Designing a minibinder for a helical surface of CbpM

The site on CbpM, a chaperone modulatory protein from Burkholderiales, is a long helical surface where leucines and an isoleucine lie among glutamates and arginines, with aromatic side chains at one end. The chemical problem is to cover the nonpolar groups while leaving their charged neighbors a partner or access to water.

The target sequence is: MGNGYTVIEAGTGGTVVELDVLCRAAGLGPQWAEVAVRAGLIAGTPDEGFDARALQRLRRLAWLHAHFDADPELAALVVQLEDEIERLRARLRRLGAGC

The starting design, a minibinder of 80 residues, is: SRLQKIKVLFLAIMRKKLRKYRRKVDEEGDTSGTQALLDLIQGFLAAEREGPSAVEAAAQALVSSPFSEGTEELAAALNQ

Computed backbone of the complex, before any changes:
Amino acid sequence: MGNGYTVIEAGTGGTVVELDVLCRAAGLGPQWAEVAVRAGLIAGTPDEGFDARALQRLRRLAWLHAHFDADPELAALVVQLEDEIERLRARLRRLGAGC
Amino acid sequence: SRLQKIKVLFLAIMRKKLRKYRRKVDEEGDTSGTQALLDLIQGFLAAEREGPSAVEAAAQALVSSPFSEGTEELAAALNQ
């Protein structure tokens, strides 16, 4: 039911958009947004709504759908993995182990 | 399809291993093997642009690697 997905109007001087608008902008059906929220890849709040980061993630999912032949669950897994990979690579760089 | 099953199995296995290796780095400062693991994952993700044979080869590389624990289902799918 109603939750943190609702977009607030122009709250940050930039664009704050509804989830269905974000999905349309990324070329995805609403099922994709539902999976992305459950996977922790995007989130909206009553204070901020959805922002450019959420759109970027949805566009990554759309790319995986088109070019990696991924259904929503597989695409979300790839993005979660990419996040974990980058975090671990950054950690290795700080430790001097991933030169 | 068989290729899709290979992708799902590979990525699920690698998610588990990444979490394990991140804990080793975070809790023990043990970075051994971590770069090799990352290279396998990146190679698999890049292989999709090269085609199904490259994807299967990259998945086989995991099965044949020092990270092969828990890859039994993936190995079976590769042999189908």
């Amino acid at each position: 039911m109603g939750n943190g997905y609702t977009v607030i109007e122009a709250g940050t001087g930039g664009t704050v958009v509804e989830l269905d608008v974000l999905c349309r902008a990324a070329g995805l059906g609403p099922q994709w947004a539902e999976v992305a929220v459950r996977a922790g890849l995007i989130a909206g709040t009553p204070d901020e709504g959805f922002d450019a980061r959420a759109l970027q993630r949805l566009r990554r999912l759309a790319w995986l759908h088109a070019h990696f032949d991924a259904d929503p669950e597989l695409a979300a897994l790839v993005v979660q993995l990419e996040d974990e990979i980058e975090r671990l690579r950054a950690r290795l760089r700080r430790l001097g182990a991933g030169c | 399809s068989r290729l899709q099953k290979i992708k799902v199995l590979f990525l699920a296995i690698m998610r588990k291993k990444l979490r394990k290796y991140r804990r080793k780095v975070d809790e023990e400062g043990d970075t051994s093997g971590t770069q090799a693991l990352l290279d396998l994952i990146q190679g698999f993700l890049a292989a999709e642009r090269e085609g199904p044979s490259a994807v299967e080869a990259a998945a086989q590389a995991l099965v044949s690697s020092p990270f092969s624990e828990g890859t039994e289902e993936l190995a079976a799918a590769l042999n189908q």

None of these binders has been made or assayed, and all structures and binding effects are computed. Each step alters the working design, meaning the best variant so far, and is compared with it. All changes are in the binder, which meets the target mainly through its first two helices.

Step 1, V25->D in the first helix, is predicted to bind far more weakly than the starting design. The valine rests against target L88 and R91. With aspartate the binder cannot be placed reliably, so there are no new contacts to compare. A plausible cost is taking a short, charged side chain out of water beside a leucine, even with an arginine nearby. Valine stays.

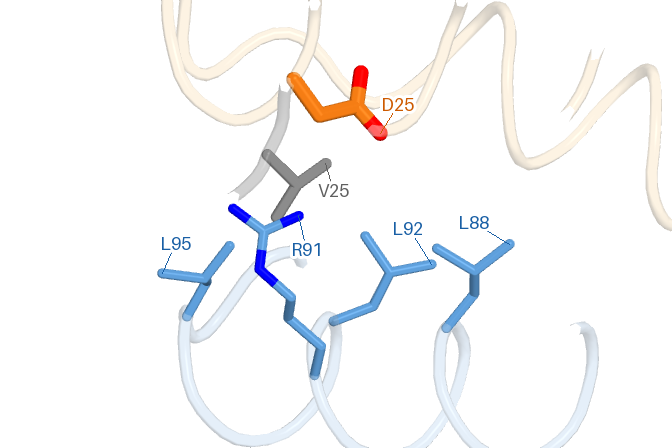
V25->D beside target L88, R91, L92 and L95, with the old side chain gray, the new one orange and target residues blue. In every panel, a dashed line is a polar contact in that particular model; the text counts only contacts that most of the models share.

Step 2 combines Q4->R and L18->V, both in the first helix, and scores above the starting design. Binder Q4 hydrogen bonds to the backbone of target D69, whereas the arginine forms a salt bridge with target D71. At position 18, leucine meets target L81 and I85, and the shorter valine meets E84, I85 and L88. Binder L11 loses target L74, and binder V25 loses target L88. The charge pair, the altered fit or both could be responsible, and both changes enter the working design.

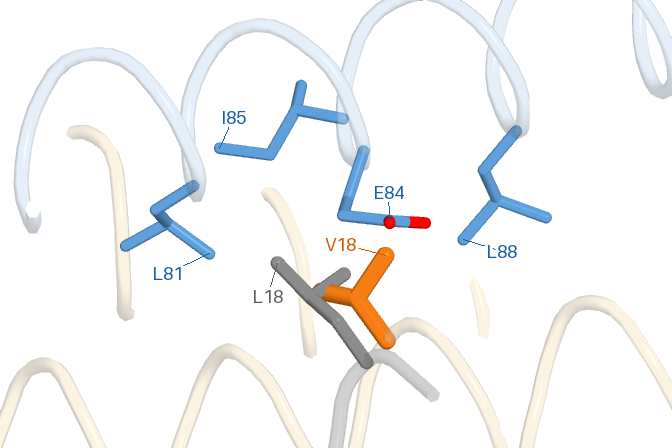
L18->V with target L81, E84, I85 and L88.

Step 3 pairs K7->Y in the first helix with E48->M in the second, and the result is expected to be a weaker binder. Tyrosine keeps the lysine's contacts with target F68 and L74 but loses its hydrogen bond to the F68 backbone. Methionine stays against F68 and also reaches target V78, while binder V18 parts from target I85 and L88. The lost hydrogen bond may matter, but neither change is isolated, and neither is kept.

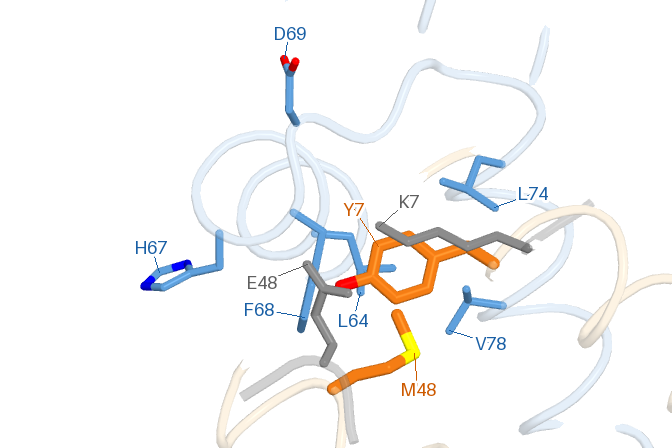
K7->Y and E48->M near target F68, D69, L74 and V78.

Step 4, V18->L, scores below the working design. The restored leucine touches target L81, E84 and I85, giving up the valine's contact with L88. Because binder R4 remains, this comparison shows that valine is preferred in its own right, perhaps because its compact shape lets the helices sit together more comfortably. It does not establish how much R4 contributes. Valine is retained.

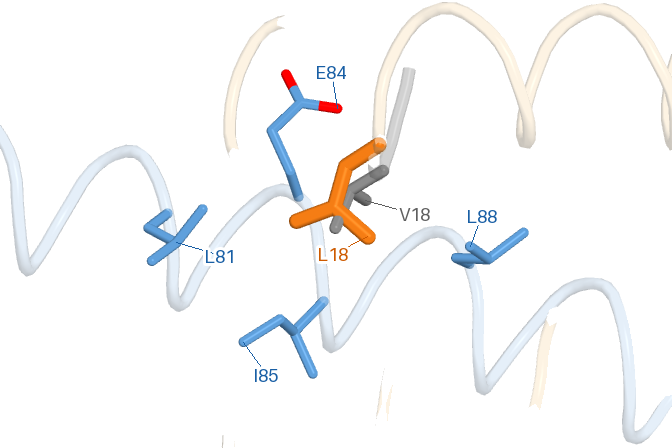
V18->L among target L81, E84, I85 and L88.

With Q42->M in the second helix, step 5 is predicted to bind more weakly. Glutamine only grazes target R89, and methionine makes similarly glancing contact with I85 and R89. Elsewhere, binder K7 loses its contact with target F68. The change may trade a well-hydrated amide for a nonpolar group that finds little to cover, though the local contacts explain little. Glutamine remains.

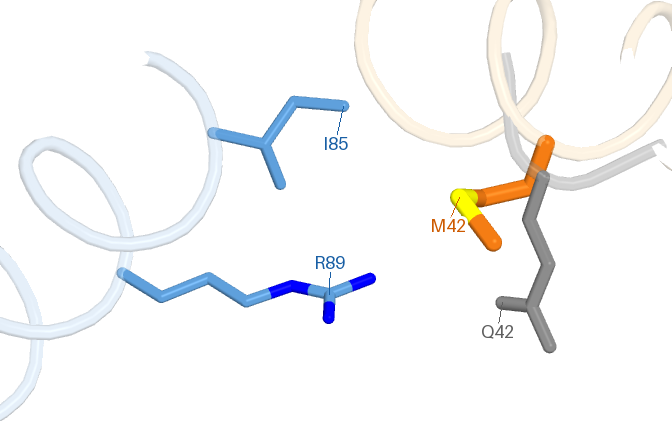
Q42->M beside target I85 and R89.

Step 6 makes R22->K in the first helix and is expected to give a weaker binder. The arginine forms a salt bridge with target E84 and lies along R87 and L88, despite sharing a positive charge with R87. Lysine retains only the L88 contact. Charge alone therefore seems insufficient here: the reach and broad, flat end of arginine probably let it pair with the acid while covering its neighbors. The working design keeps arginine.

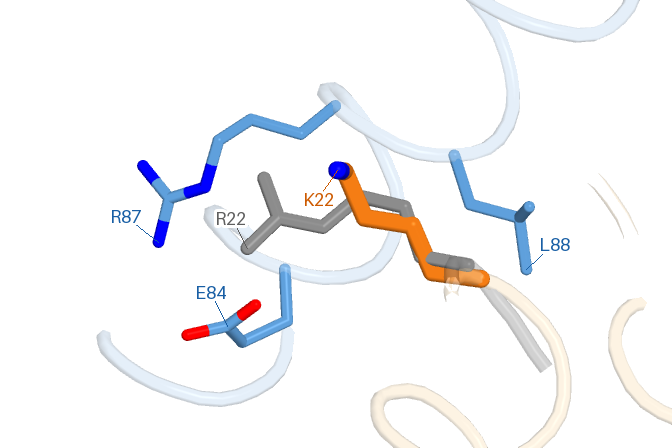
R22->K with target E84, R87 and L88.

In step 7, V25->Q scores below the working design. Valine now touches target R91, and glutamine keeps that contact while extending to L95. Binder L11 and V18 gain target L74 and L81 respectively, but binder R22 loses target L88. The added contacts bring no net benefit, possibly because a polar amide is poorly suited to this leucine-rich end of the site. The change is dropped.

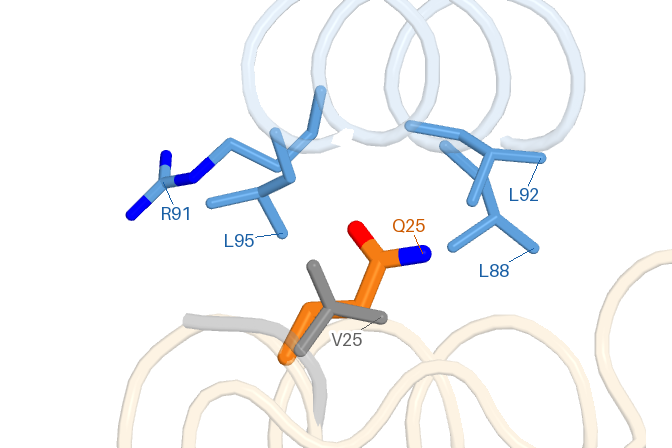
V25->Q near target L88, R91, L92 and L95.

Step 8 introduces Y21->G in the first helix together with E48->Y, and the variant is predicted to bind more weakly. Position 21 is only marginally in touch with target L88 before and after, and position 48 meets target F68 either way. Binder V18 gains target L81. These contacts do not explain the decline. Glycine's flexibility may destabilize the helix, but its effect cannot be separated from that of the new tyrosine. Both changes are set aside.

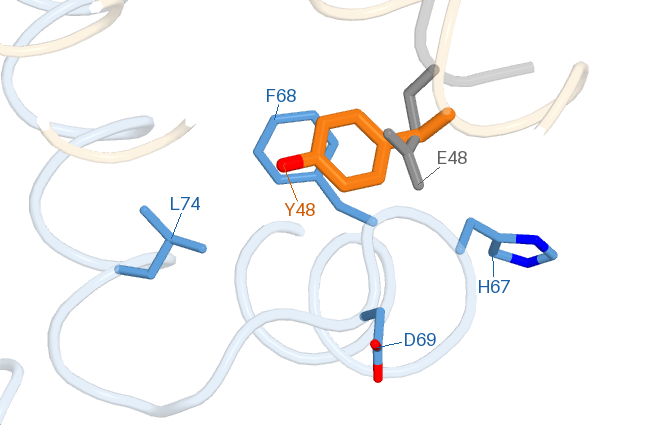
E48->Y beside target H67, F68, D69 and L74.

Step 9, with D26->Y in the first helix and F44->M in the second, scores far below the working design. The aspartate lies against target R91 and forms a salt bridge with it, while tyrosine loses both interactions and meets L88. Methionine preserves the phenylalanine's contact with target F68. Other contacts shift along the interface, with binder K7, M14 and V18 losing target L74, L81 and I85 respectively. The missing salt bridge is a reasonable suspect, although replacing the aromatic ring at 44 could also contribute. Neither change is carried forward.

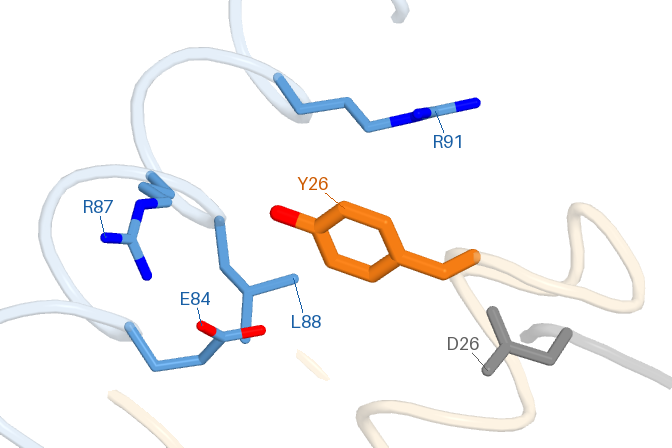
D26->Y with target E84, R87, L88 and R91, the old binder superimposed on the new pose.

Step 10, V18->Y, is expected to be a much weaker binder. Tyrosine keeps the valine's contacts with target E84 and L88 and adds a hydrogen bond to the E84 backbone, but loses I85. Although binder V25 and L38 gain contacts, binder M14 leaves target L81 and binder R22 no longer lies along target R87 and L88. The large ring appears to crowd out its neighbors, which agrees with the preference for valine over leucine. Valine again stays.

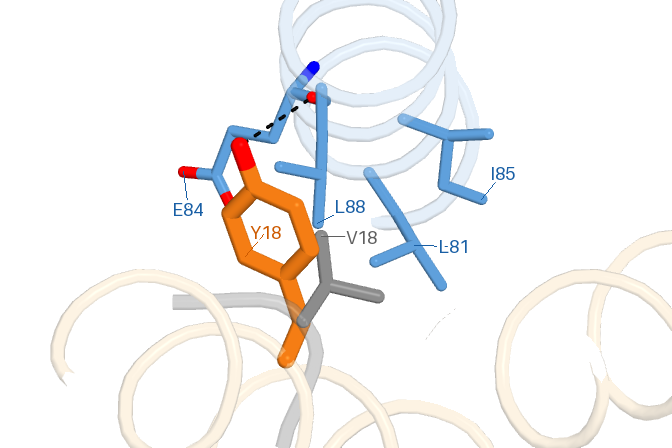
V18->Y among target L81, E84, I85 and L88.

After M14->W in the first helix, the step 11 variant is predicted to bind far more weakly. Both side chains contact target L81. Binder V18 loses target L88, while binder L11 and R49 gain target L74 and W63 respectively. Those exchanges hardly account for so large a drop, though a rigid indole may fit badly where flexible methionine can adapt. Methionine is kept.

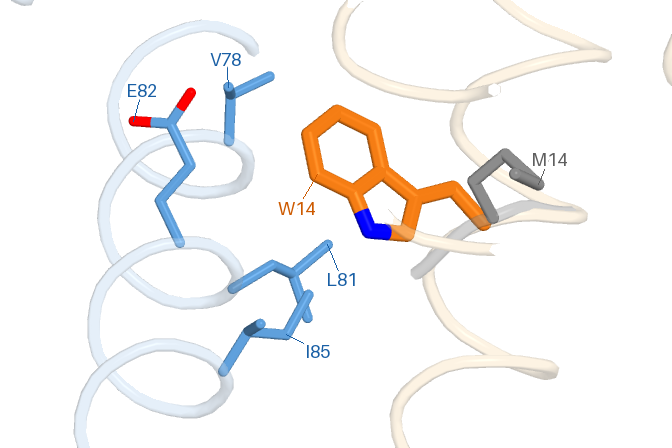
M14->W with target V78, L81, E82 and I85, the old binder superimposed on the new pose.

Step 12 makes L38->K in the second helix and scores below the working design. Leucine covers target I85. Lysine gives up that contact and brings its positive charge close to target R89. Lost nonpolar burial and charge repulsion are both likely costs, and a new contact between binder R49 and target W63 does not make up the difference. Leucine remains.

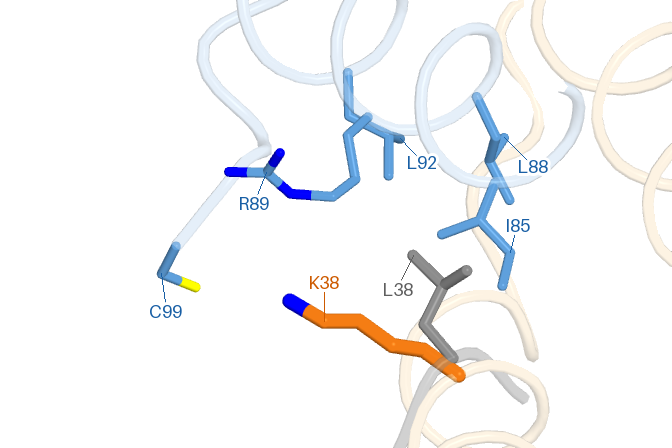
L38->K near target I85, L88, R89 and L92.

Step 13, I41->A in the second helix, is predicted to bind more tightly. Isoleucine contacts target L81 and I85, whereas alanine reaches only I85. The gains appear on the binder's first helix, where V8 meets target L77, L11 meets target L81 and R15 meets target Q80. Removing bulk from one helix may allow the other to settle closer to the target, and alanine also favors helical structure. A41 joins the working design.

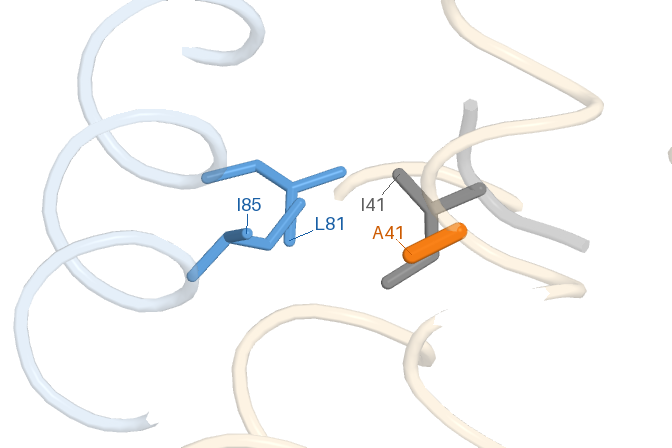
I41->A beside target L81 and I85.

Step 14 couples M14->F with E48->A, and a weaker binder is expected. Phenylalanine touches target L81, as methionine does. Alanine keeps the contact with target F68 but removes both the glutamate's salt bridge to target R60 and its proximity to the like-charged target E82. Binder V8, R15 and V18 lose target L77, E84 and I85 respectively. A ring at 14 might disturb the first helix's fit, consistent with the tryptophan result, but the pairing leaves the cause open. Neither change is adopted.

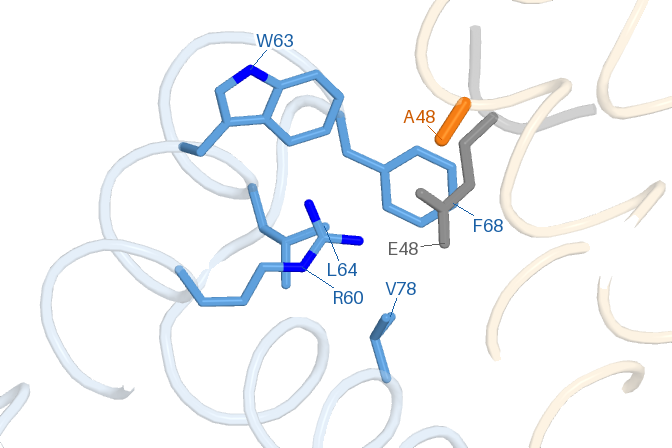
E48->A with target R60, W63, L64, F68 and V78.

In step 15, R15->Y in the first helix scores about level with the working design. Both side chains lie against target Q80 and E84. The arginine has no salt bridge in this pose, so it may mainly supply surface that tyrosine can supply equally well. With no clear gain, arginine stays.

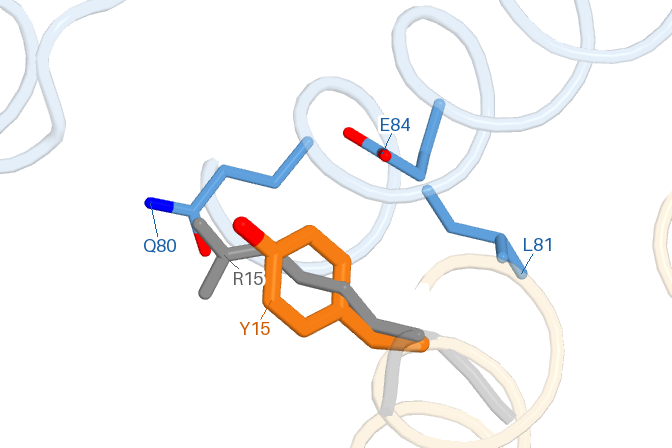
R15->Y beside target Q80, L81 and E84.

Step 16, V25->A, leaves predicted binding essentially unchanged. Valine's contact with target R91 gives way to a light brush against R91 and L95, and binder R19 gains a salt bridge with target E84. Taken with the aspartate and glutamine results, this suggests that being small and nonpolar matters more at 25 than making close contact. The working design retains valine.

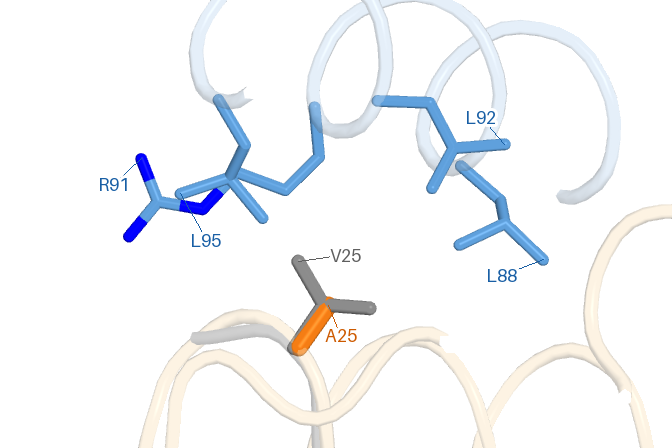
V25->A near target L88, R91, L92 and L95.

Step 17, E48->L, is expected to be a stronger binder. Leucine keeps the glutamate's contact with target F68, sacrifices the salt bridge with target R60 and removes the negative charge near target E82. Binder V18 loses target I85. A nonpolar partner for the aromatic ring, together with relief of repulsion, plausibly outweighs the lost charge pair. Methionine, tyrosine and alanine also remove this charge, but each comes with a second change, so those steps cannot show how they would fare alone. Leucine is adopted.

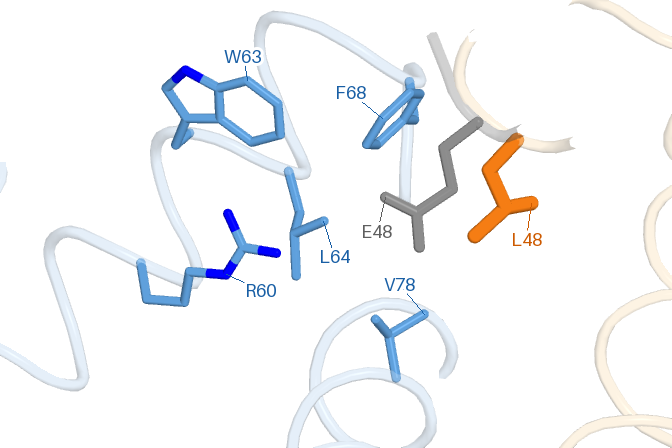
E48->L with target R60, W63, L64, F68 and V78.

The best design overall carries Q4->R, L18->V, I41->A and E48->L. It is predicted to bind far more tightly than the starting design, and its interface is modelled with confidence.

Its sequence is: SRLRKIKVLFLAIMRKKVRKYRRKVDEEGDTSGTQALLDLAQGFLAALREGPSAVEAAAQALVSSPFSEGTEELAAALNQ

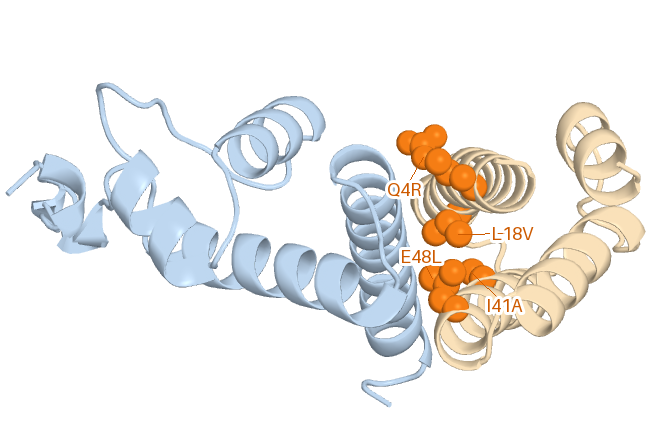
The whole final complex, with the target pale blue, the binder pale orange and side chains that differ from the start as orange spheres.

The predictions favor a binder that covers the target's nonpolar stripe with side chains of modest size. Binder V8, L11, M14 and L45 together cover target L77, V78 and L81, while binder V18, T34, L38 and A41 continue across target I85, L88 and L92. In the middle of this surface, valine is preferred to leucine at 18 and alanine to isoleucine at 41. Position 14 does best with flexible methionine among the variants tried, and 25 accepts valine or alanine. At the aromatic end, leucine is preferred to glutamate at 48, against target F68, with binder R49 covering target W63 and F68.

Around that core, the favored design pairs binder R4 with target D71, binder R22 with target E84 and binder D26 with target R91. The case for arginine at 22 is the most direct, since 4 and 26 change only alongside other positions, while 15 takes arginine or tyrosine about equally well. The predictions argue against large rings at 14 and 18, aspartate or glutamine at 25, lysine at 22 or 38 and methionine at 42, and less certainly against glycine within the first helix. Overall, they favor a compact nonpolar center bordered by charges that reach their opposites on the target.